Minibinder designs against a viral dUTP diphosphatase

The target was a dUTP diphosphatase from a viral metagenome.

Target sequence: MYTLQLLLTNDKLSTYYMVNSAERGNDNAGYDLYVPDDVEFAPGEKKLVSMQVKAVMHNGKEDVHYWMLPRSSISKTGLMLCNSVGVIDRTYRGELMAYLWNTKDVAVTVKKGDRLVQIVAPDMGHISRVEFVGSFNSTGRGEGGFGSSGR

Starting binder sequence: GAKKELRKLAERAKKALKKLEKSGGDEEKILENLEEIGSALYQSLKIIQKYGYKEKGEREKAEEEFKEGAKVLKELLKEALQ

A model of the two together, with the target as the first chain:
Amino acid sequence: MYTLQLLLTNDKLSTYYMVNSAERGNDNAGYDLYVPDDVEFAPGEKKLVSMQVKAVMHNGKEDVHYWMLPRSSISKTGLMLCNSVGVIDRTYRGELMAYLWNTKDVAVTVKKGDRLVQIVAPDMGHISRVEFVGSFNSTGRGEGGFGSSGR
Amino acid sequence: GAKKELRKLAERAKKALKKLEKSGGDEEKILENLEEIGSALYQSLKIIQKYGYKEKGEREKAEEEFKEGAKVLKELLKEALQ
């Protein structure tokens, strides 16, 4: 039983997340994230794209590490995550970043509102509550972002 | 307090909905009003989730009203993105 706390750093994404809140049931393991702006990838290009959202997952006892994983639909775009899967440390308080690679020899555009990645609990357990917050508690890891933990 | 803010946000959403219904086929105007509705719902949900309800059924009623608004927003967004 996981609670996912979300902080939207771009208020204009609220429309997509509010629609998701109305429909979300317990049939899926992941919580989808929405691409905040149109992004074009040149052939072979790699871009670090902010999802413009911050997240903390809690298991009822403590904050826990979690995953940011591709959705199955990403395969149709020709994009891949450079790091394959994202491990998000429980103390991370920065924006969730997708490091995306255009594997095609033509340009690929993703559109605002597209869903390419999802948040998944450590054991794929149900995220039973999603809360929208204005702030989190401080941690020792800060908002360092991608690769902040080193190895 | 929280109830006063929720009423202000509900009025903001209703106003945007009326503008949306009068937008005709103007896609930019439609999207602008959808974003306003979404923002109002988002801010409302943050208050609903944080507010220390004391009376039985108060939280559930607020959550139900939120869900109805979000359902309407879903249908409008679905049409706008076609």
């Amino acid at each position: 039983m996981y609670t996912l706390q979300l902080l939207l750093t771009n208020d204009k994404l609220s429309t997509y997340y509010m629609v998701n809140s109305a429909e979300r049931g317990n049939d899926n393991a992941g919580y989808d994230l929405y691409v905040p702006d149109d992004v074009e990838f040149a052939p072979g290009e790699k871009k670090l794209v902010s999802m413009q959202v911050k997240a903390v997952m809690h298991n009822g006892k403590e904050d826990v590490h979690y995953w940011m994983l591709p959705r199955s639909s990403i395969s149709k775009t020709g994009l891949m995550l450079c790091n394959s899967v994202g491990v998000i440390d429980r103390t991370y308080r920065g924006e969730l970043m997708a490091y995306l690679w255009n594997t095609k020899d033509v340009a690929v555009t993703v559109k605002k509102g597209d869903r390419l990645v999802q948040i998944v609990a450590p054991d794929m357990g149900h995220i039973s509550r999603v809360e929208f917050v204005g702030s989190f508690n401080s941690t020792g890891r800060g908002e360092g972002g991608f690769g902040s933990s080193g190895r | 307090g929280a109830k006063k803010e929720l009423r202000k946000l509900a009025e903001r959403a209703k106003k945007a909905l009326k503008k949306l219904e009068k937008s005709g086929g103007d896609e930019e105007k439609i999207l602008e009003n959808l974003e306003e509705i979404g923002s109002a719902l988002y801010q409302s949900l943050k208050i609903i989730q944080k507010y220390g309800y004391k009376e039985k059924g108060e939280r559930e009623k607020a959550e139900e009203e939120f869900k109805e608004g979000a359902k309407v927003l879903k249908e409008l967004l679905k049409e706008a993105l076609q």

All structures and binding effects here were computed, and would need experiments to confirm them.

Applied to the starting baseline, L45M with K46Y was predicted to disfavor binding. In the binder's second helix, Leu45 had packed on target Met18 and Phe132, and Lys46 on target Phe132 and Val133. The mutant had no reliable pose, so neither mutation could be singled out. Both were dropped.

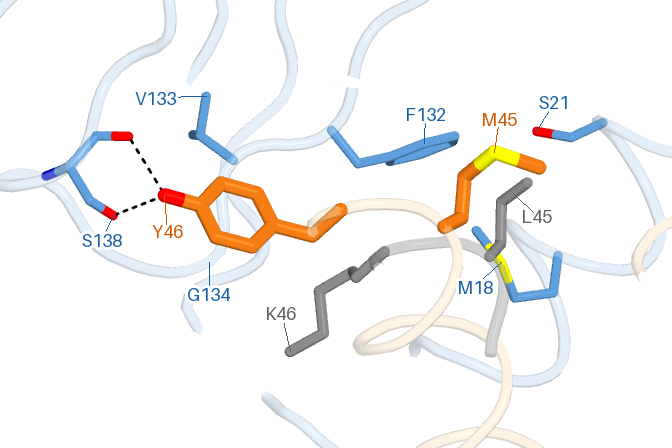
L45M and K46Y near target Met18, Phe132 and Val133, with old side chains gray, new ones orange and target residues blue. Each close-up shows one of several predicted models, with close polar atoms joined by dashes; the text goes by what most predictions agree on, which may be fewer bonds.

The outcome of S39H with Q49I was a large predicted loss of binding. In helix 2, Ser39 had made a backbone hydrogen bond to target Ser14, and Gln49 had bonded to the backbone of target Val130 and Phe132. Isoleucine's side chain cannot hydrogen-bond, which may have mattered, but no dependable pose emerged. The baseline stayed.

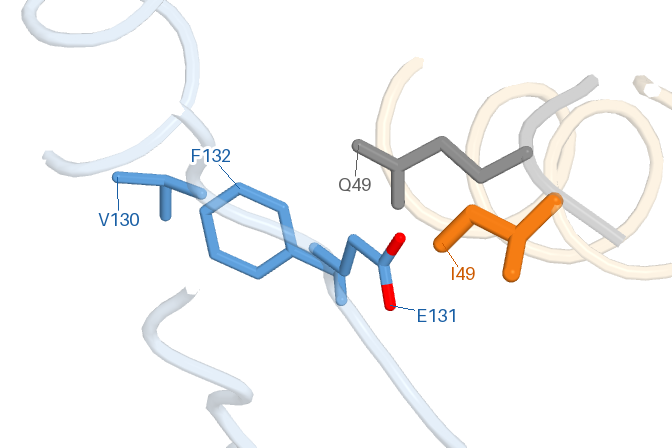
Q49I laid onto the earlier pose, beside target Val130, Glu131 and Phe132.

Scored E35K with F66M. Predicted verdict: neutral. Binder Lys35 still packed on target Lys12 but lacked the glutamate's salt bridge to target Lys112. In helix 3, Met66 gave up the phenylalanine's packing on target Met18 and Ser21. New salt bridges, from binder Arg59 and Glu63 to target Glu131 and Arg129 respectively, may have compensated. Neither mutation was kept.

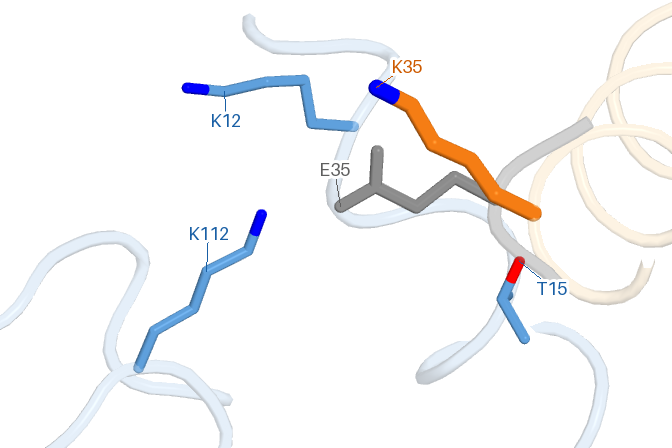
E35K with target Lys12, Thr15 and Lys112.

When Y42V and A70L were modeled, the complex was strongly destabilized and had no trustworthy pose. Binder Tyr42 had spanned target Leu8, Ser14, Met18 and Phe132, while binder Ala70 rested on target Ala22. Valine was probably too small to replace the ring, though the leucine could also have contributed. Both were discarded.

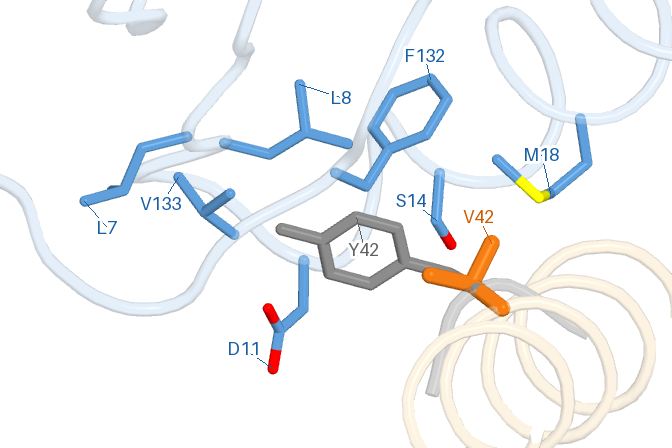
Y42V laid onto the earlier pose, among target Leu8, Ser14, Met18 and Phe132.

Applied to the baseline, L31M was predicted to favor binding. Leu31, in binder helix 2, had no steady target contact, whereas methionine just grazed target Tyr16. A longer, flexible side chain may have reached the ring more easily, although so light a touch explained little. This design became the baseline.

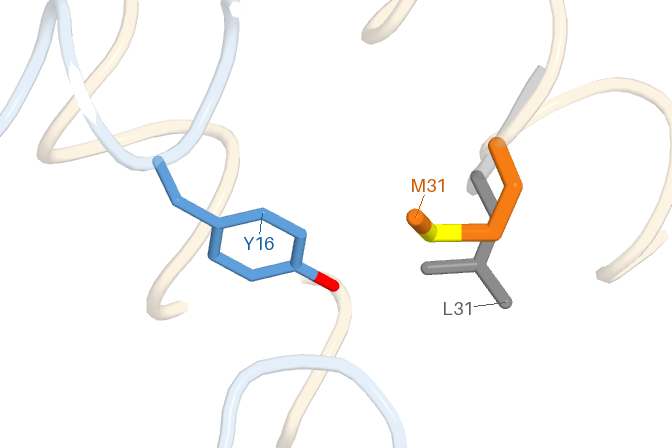
L31M beside target Tyr16.

The outcome of E35Q with K46T was a computed loss of binding. Uncharged binder Gln35 lost the salt bridge to target Lys112 and only brushed target Lys12 and Thr15. Binder Thr46 still packed on target Phe132 and Val133, but backbone hydrogen bonds from binder Gly38 and Ser39 to target Ser14 disappeared. Helix 2 seemed less well seated, and the pair was dropped.

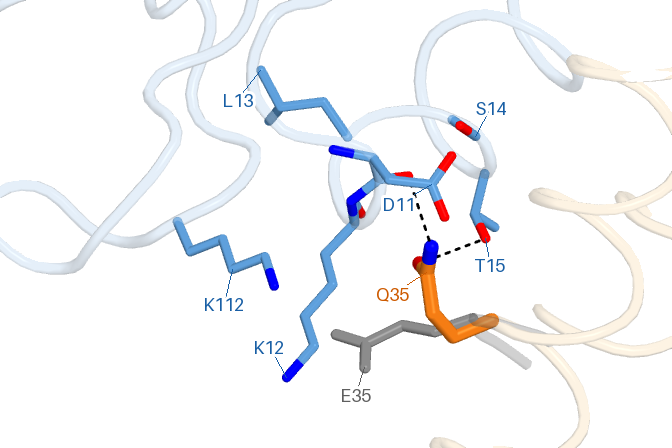
E35Q with target Lys12, Thr15 and Lys112.

Scored E21K with A70Q. Predicted verdict: gain. Position 21, in binder helix 1, had no steady target contact either way. Where Ala70 had rested on target Ala22, Gln70 packed on target Met18 and hydrogen-bonded to its backbone, making it the likelier contributor. The pose shifted, bringing binder Met31 and Glu35 against target Tyr16 while the backbone bonds to target Ser14 were lost. Both mutations were carried forward.

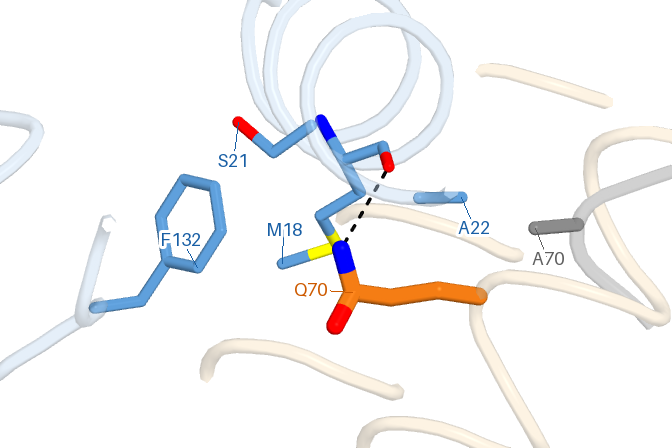
A70Q with target Met18, Ser21, Ala22 and Phe132.

When G52A and E63V were modeled, the complex was greatly destabilized. Neither binder position held a steady target contact before or after, but packing of binder Tyr42 on target Met18 and binder Phe66 on target Phe132 was lost. The cause may have been indirect, since alanine restricts a loop more than glycine does and valine suits a helix poorly. The baseline was unchanged.

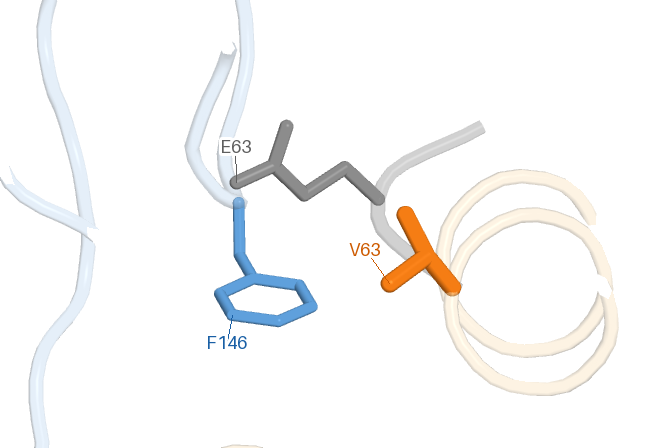
E63V near target Phe146.

Applied to the baseline, Q49L with E55N was predicted to strongly disfavor binding. Binder Gln49 had been hydrogen-bonding to the backbone of target Phe132 and Gly134. Leucine instead packed on target Val133, Gly144 and Phe146, while binder loop position 55 remained without steady contact. As with isoleucine, the result suggested that hydrophobic packing could not replace the amide's bonds. Both were dropped.

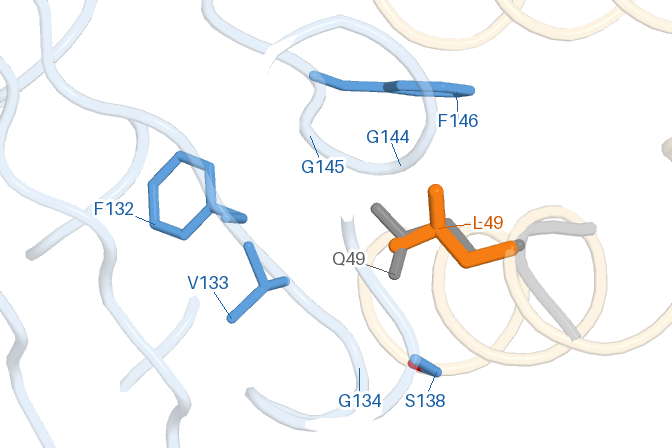
Q49L with target Phe132, Val133, Gly134, Gly144 and Phe146.

The outcome of Y42E with Q43S was a large predicted loss of binding, with no credible pose. Binder Tyr42 had packed broadly and bonded to the backbone of target Leu8 and Val133, and binder Gln43 had bonded to target Asp11. Glutamate presumably fitted badly among hydrophobic residues and near that aspartate, and serine may have been too short. Neither was retained.

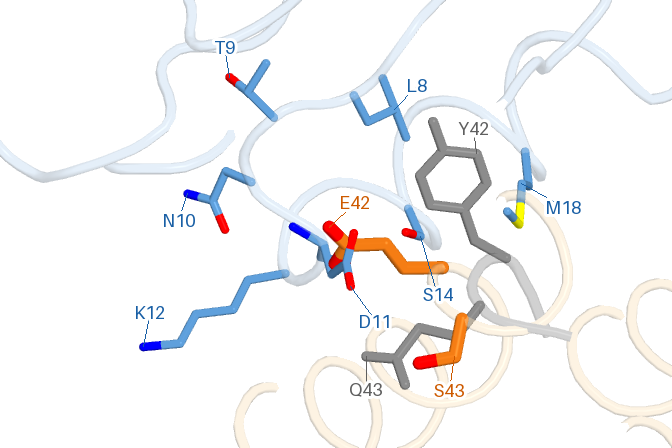
Y42E and Q43S laid onto the earlier pose, near target Leu8, Asp11, Ser14 and Met18.

Scored K74Y with L77Y. Predicted verdict: gain. In binder helix 3, Tyr74 kept the lysine's packing on target Val19 and Glu23 and added Ala22, while Tyr77 packed on target Val19 as leucine had. Broad rings plausibly covered this target helix better, though their separate effects were untested. The pair entered the baseline.

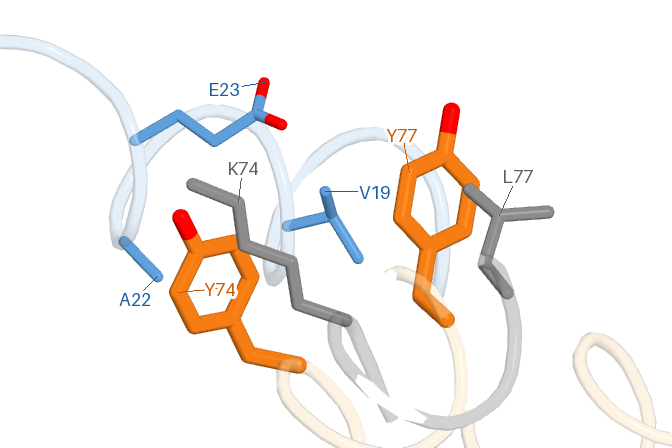
K74Y and L77Y with target Val19, Ala22 and Glu23.

When N33Q was modeled, the complex was essentially unaffected. Neither amide made steady target contact from this spot in binder helix 2, so the extra length apparently had nothing to reach. Asn33 stayed.

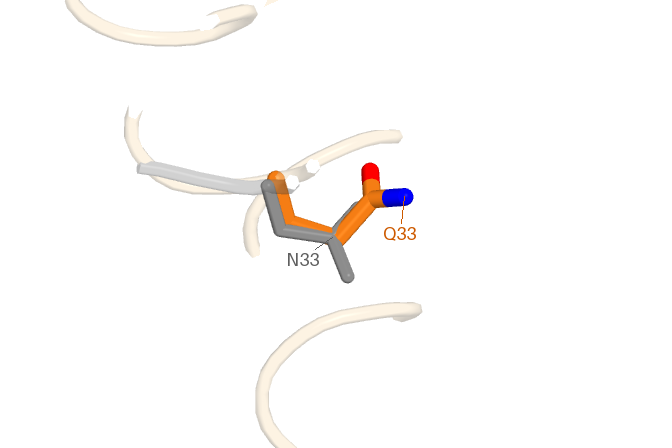
N33Q, with no target residue close enough to draw.

Applied to the baseline, S39A was predicted to be binding-neutral. Binder Ala39 packed on target Asp11 just as serine had, suggesting that the hydroxyl was dispensable. Ser39 was retained.

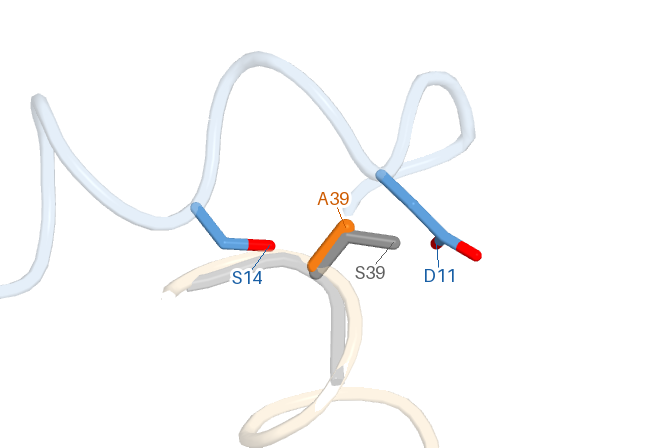
S39A with target Asp11 and Ser14.

The outcome of L34I with E36R was a large computed loss of binding. Binder Ile34 preserved the backbone hydrogen bond to target Thr15. Binder Arg36, however, lost the glutamate's salt bridge to target Lys12, and binder Met31 came off target Thr15 and Tyr16. Reversing a charge near a lysine was the more obvious suspect, though it was not tested alone. Both were rejected.

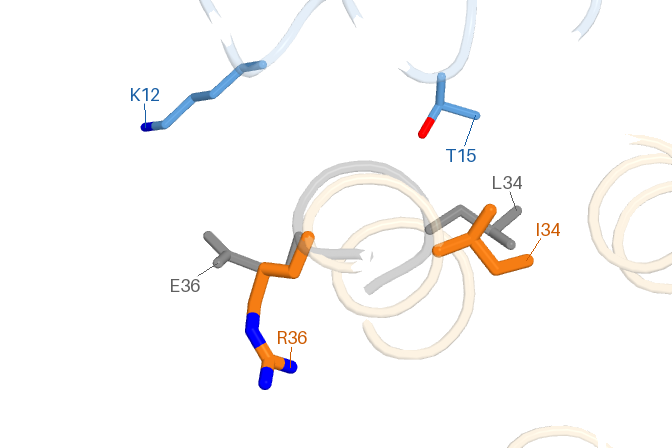
L34I and E36R with target Lys12 and Thr15.

Scored L41A with E63D. Predicted verdict: gain. Binder Ala41 gave up the leucine's packing on target Met18. Binder Glu63 had by then been packing on target Phe146, whereas Asp63 formed a salt bridge with target Arg129, despite lying near the like charge of target Glu131. The pose shifted, and binder Gly38 regained its backbone bond to target Ser14. The new bridge, the room freed by alanine, or both may have helped. This became the baseline.

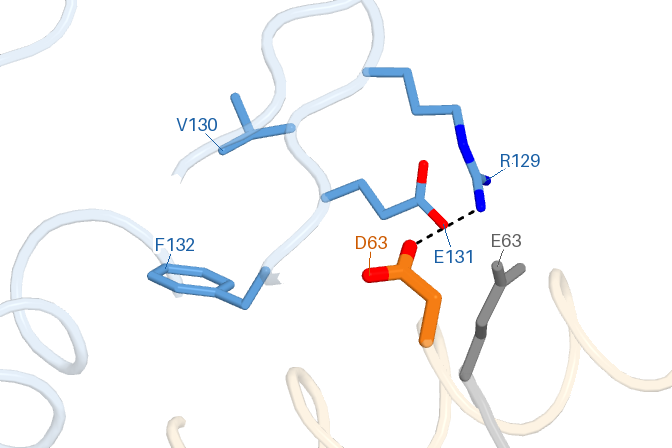
E63D, with the old binder laid onto the new pose, near target Arg129, Glu131 and Phe132.

When K67N and E68K were modeled, the complex was destabilized. Binder Lys67 had hydrogen-bonded to the backbone of target Val130, whereas the shorter asparagine bonded to that of target Phe132. Binder position 68 had no steady contact in either form. The pose moved, taking binder Leu45 off target Phe132 and binder Gly38 and Tyr42 off target Ser14, which may explain the loss. Neither mutation was kept.

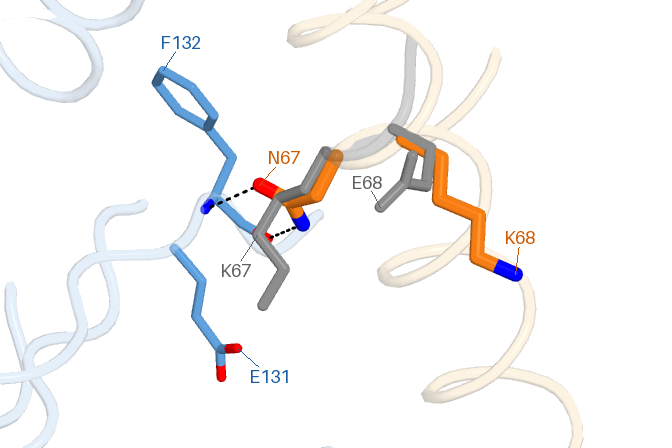
K67N and E68K, with the old binder laid onto the new pose, near target Glu131 and Phe132.

Applied to the baseline, S39A with D63V was predicted to strongly disfavor binding. Binder Ala39 kept serine's packing on target Asp11 and Lys12, but binder Val63 lost the salt bridge to target Arg129. In the shifted pose, binder Leu45 and Gln49 lost their hold on target Phe132. Because S39A alone had been neutral on an earlier baseline, valine was the likelier cause. Both were dropped.

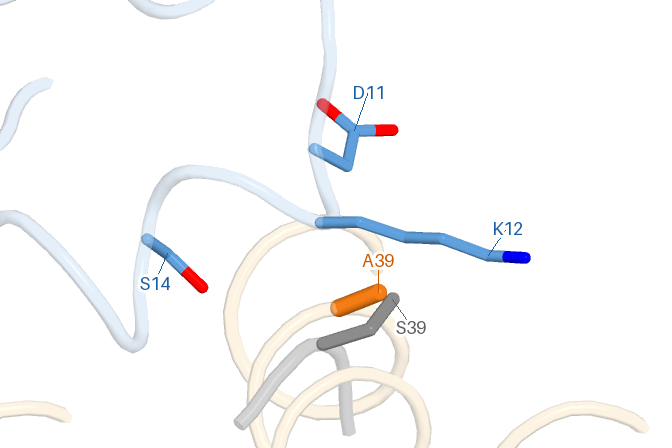
S39A with target Asp11, Lys12 and Ser14.

The best design carried E21K, L31M, L41A, E63D, A70Q, K74Y and L77Y. Its interface was modeled with confidence, and its predicted binding was far better than the starting binder's.

Final binder sequence: GAKKELRKLAERAKKALKKLKKSGGDEEKIMENLEEIGSAAYQSLKIIQKYGYKEKGEREKADEEFKEGQKVLYELYKEALQ

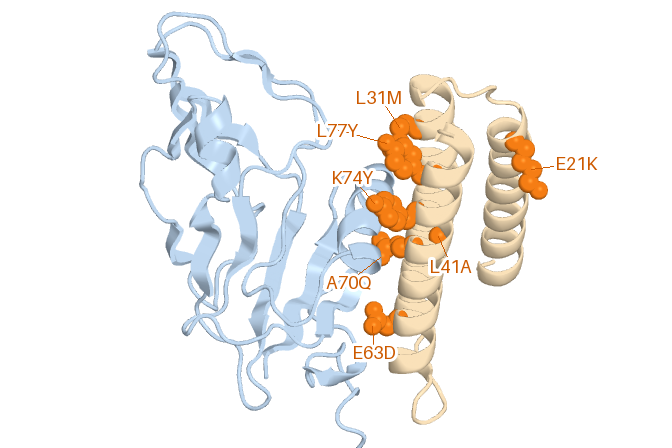
The final complex, with the target pale blue, the binder pale orange and side chains that differ from the start as orange spheres.

The predictions favored a binder that laid helices 2 and 3 across the target's Asp11 to Glu23 stretch and its Arg129 to Gly134 segment. At the center, they favored aromatic Tyr42, packing on target Leu8 and Phe132 and bonding to nearby backbone, with binder Leu45 and Phe66 also against target Phe132. Side chains able to hydrogen-bond to target backbone suited binder Gln49, Lys67 and Gln70. Acidic residues suited binder position 36 opposite target Lys12 and position 63 opposite target Arg129, while the bridge from binder Glu35 to target Lys112 seemed more negotiable. Along the target helix, the models favored binder Met31 against Tyr16 and tyrosines at binder positions 74 and 77 near Met18 and Val19. Small alanine was accommodated at binder position 41.

The predictions argued against valine or glutamate at binder position 42, aliphatic residues at 49, valine at 63 and arginine at 36. Each of those warnings came from paired mutations, so the blame remained an inference.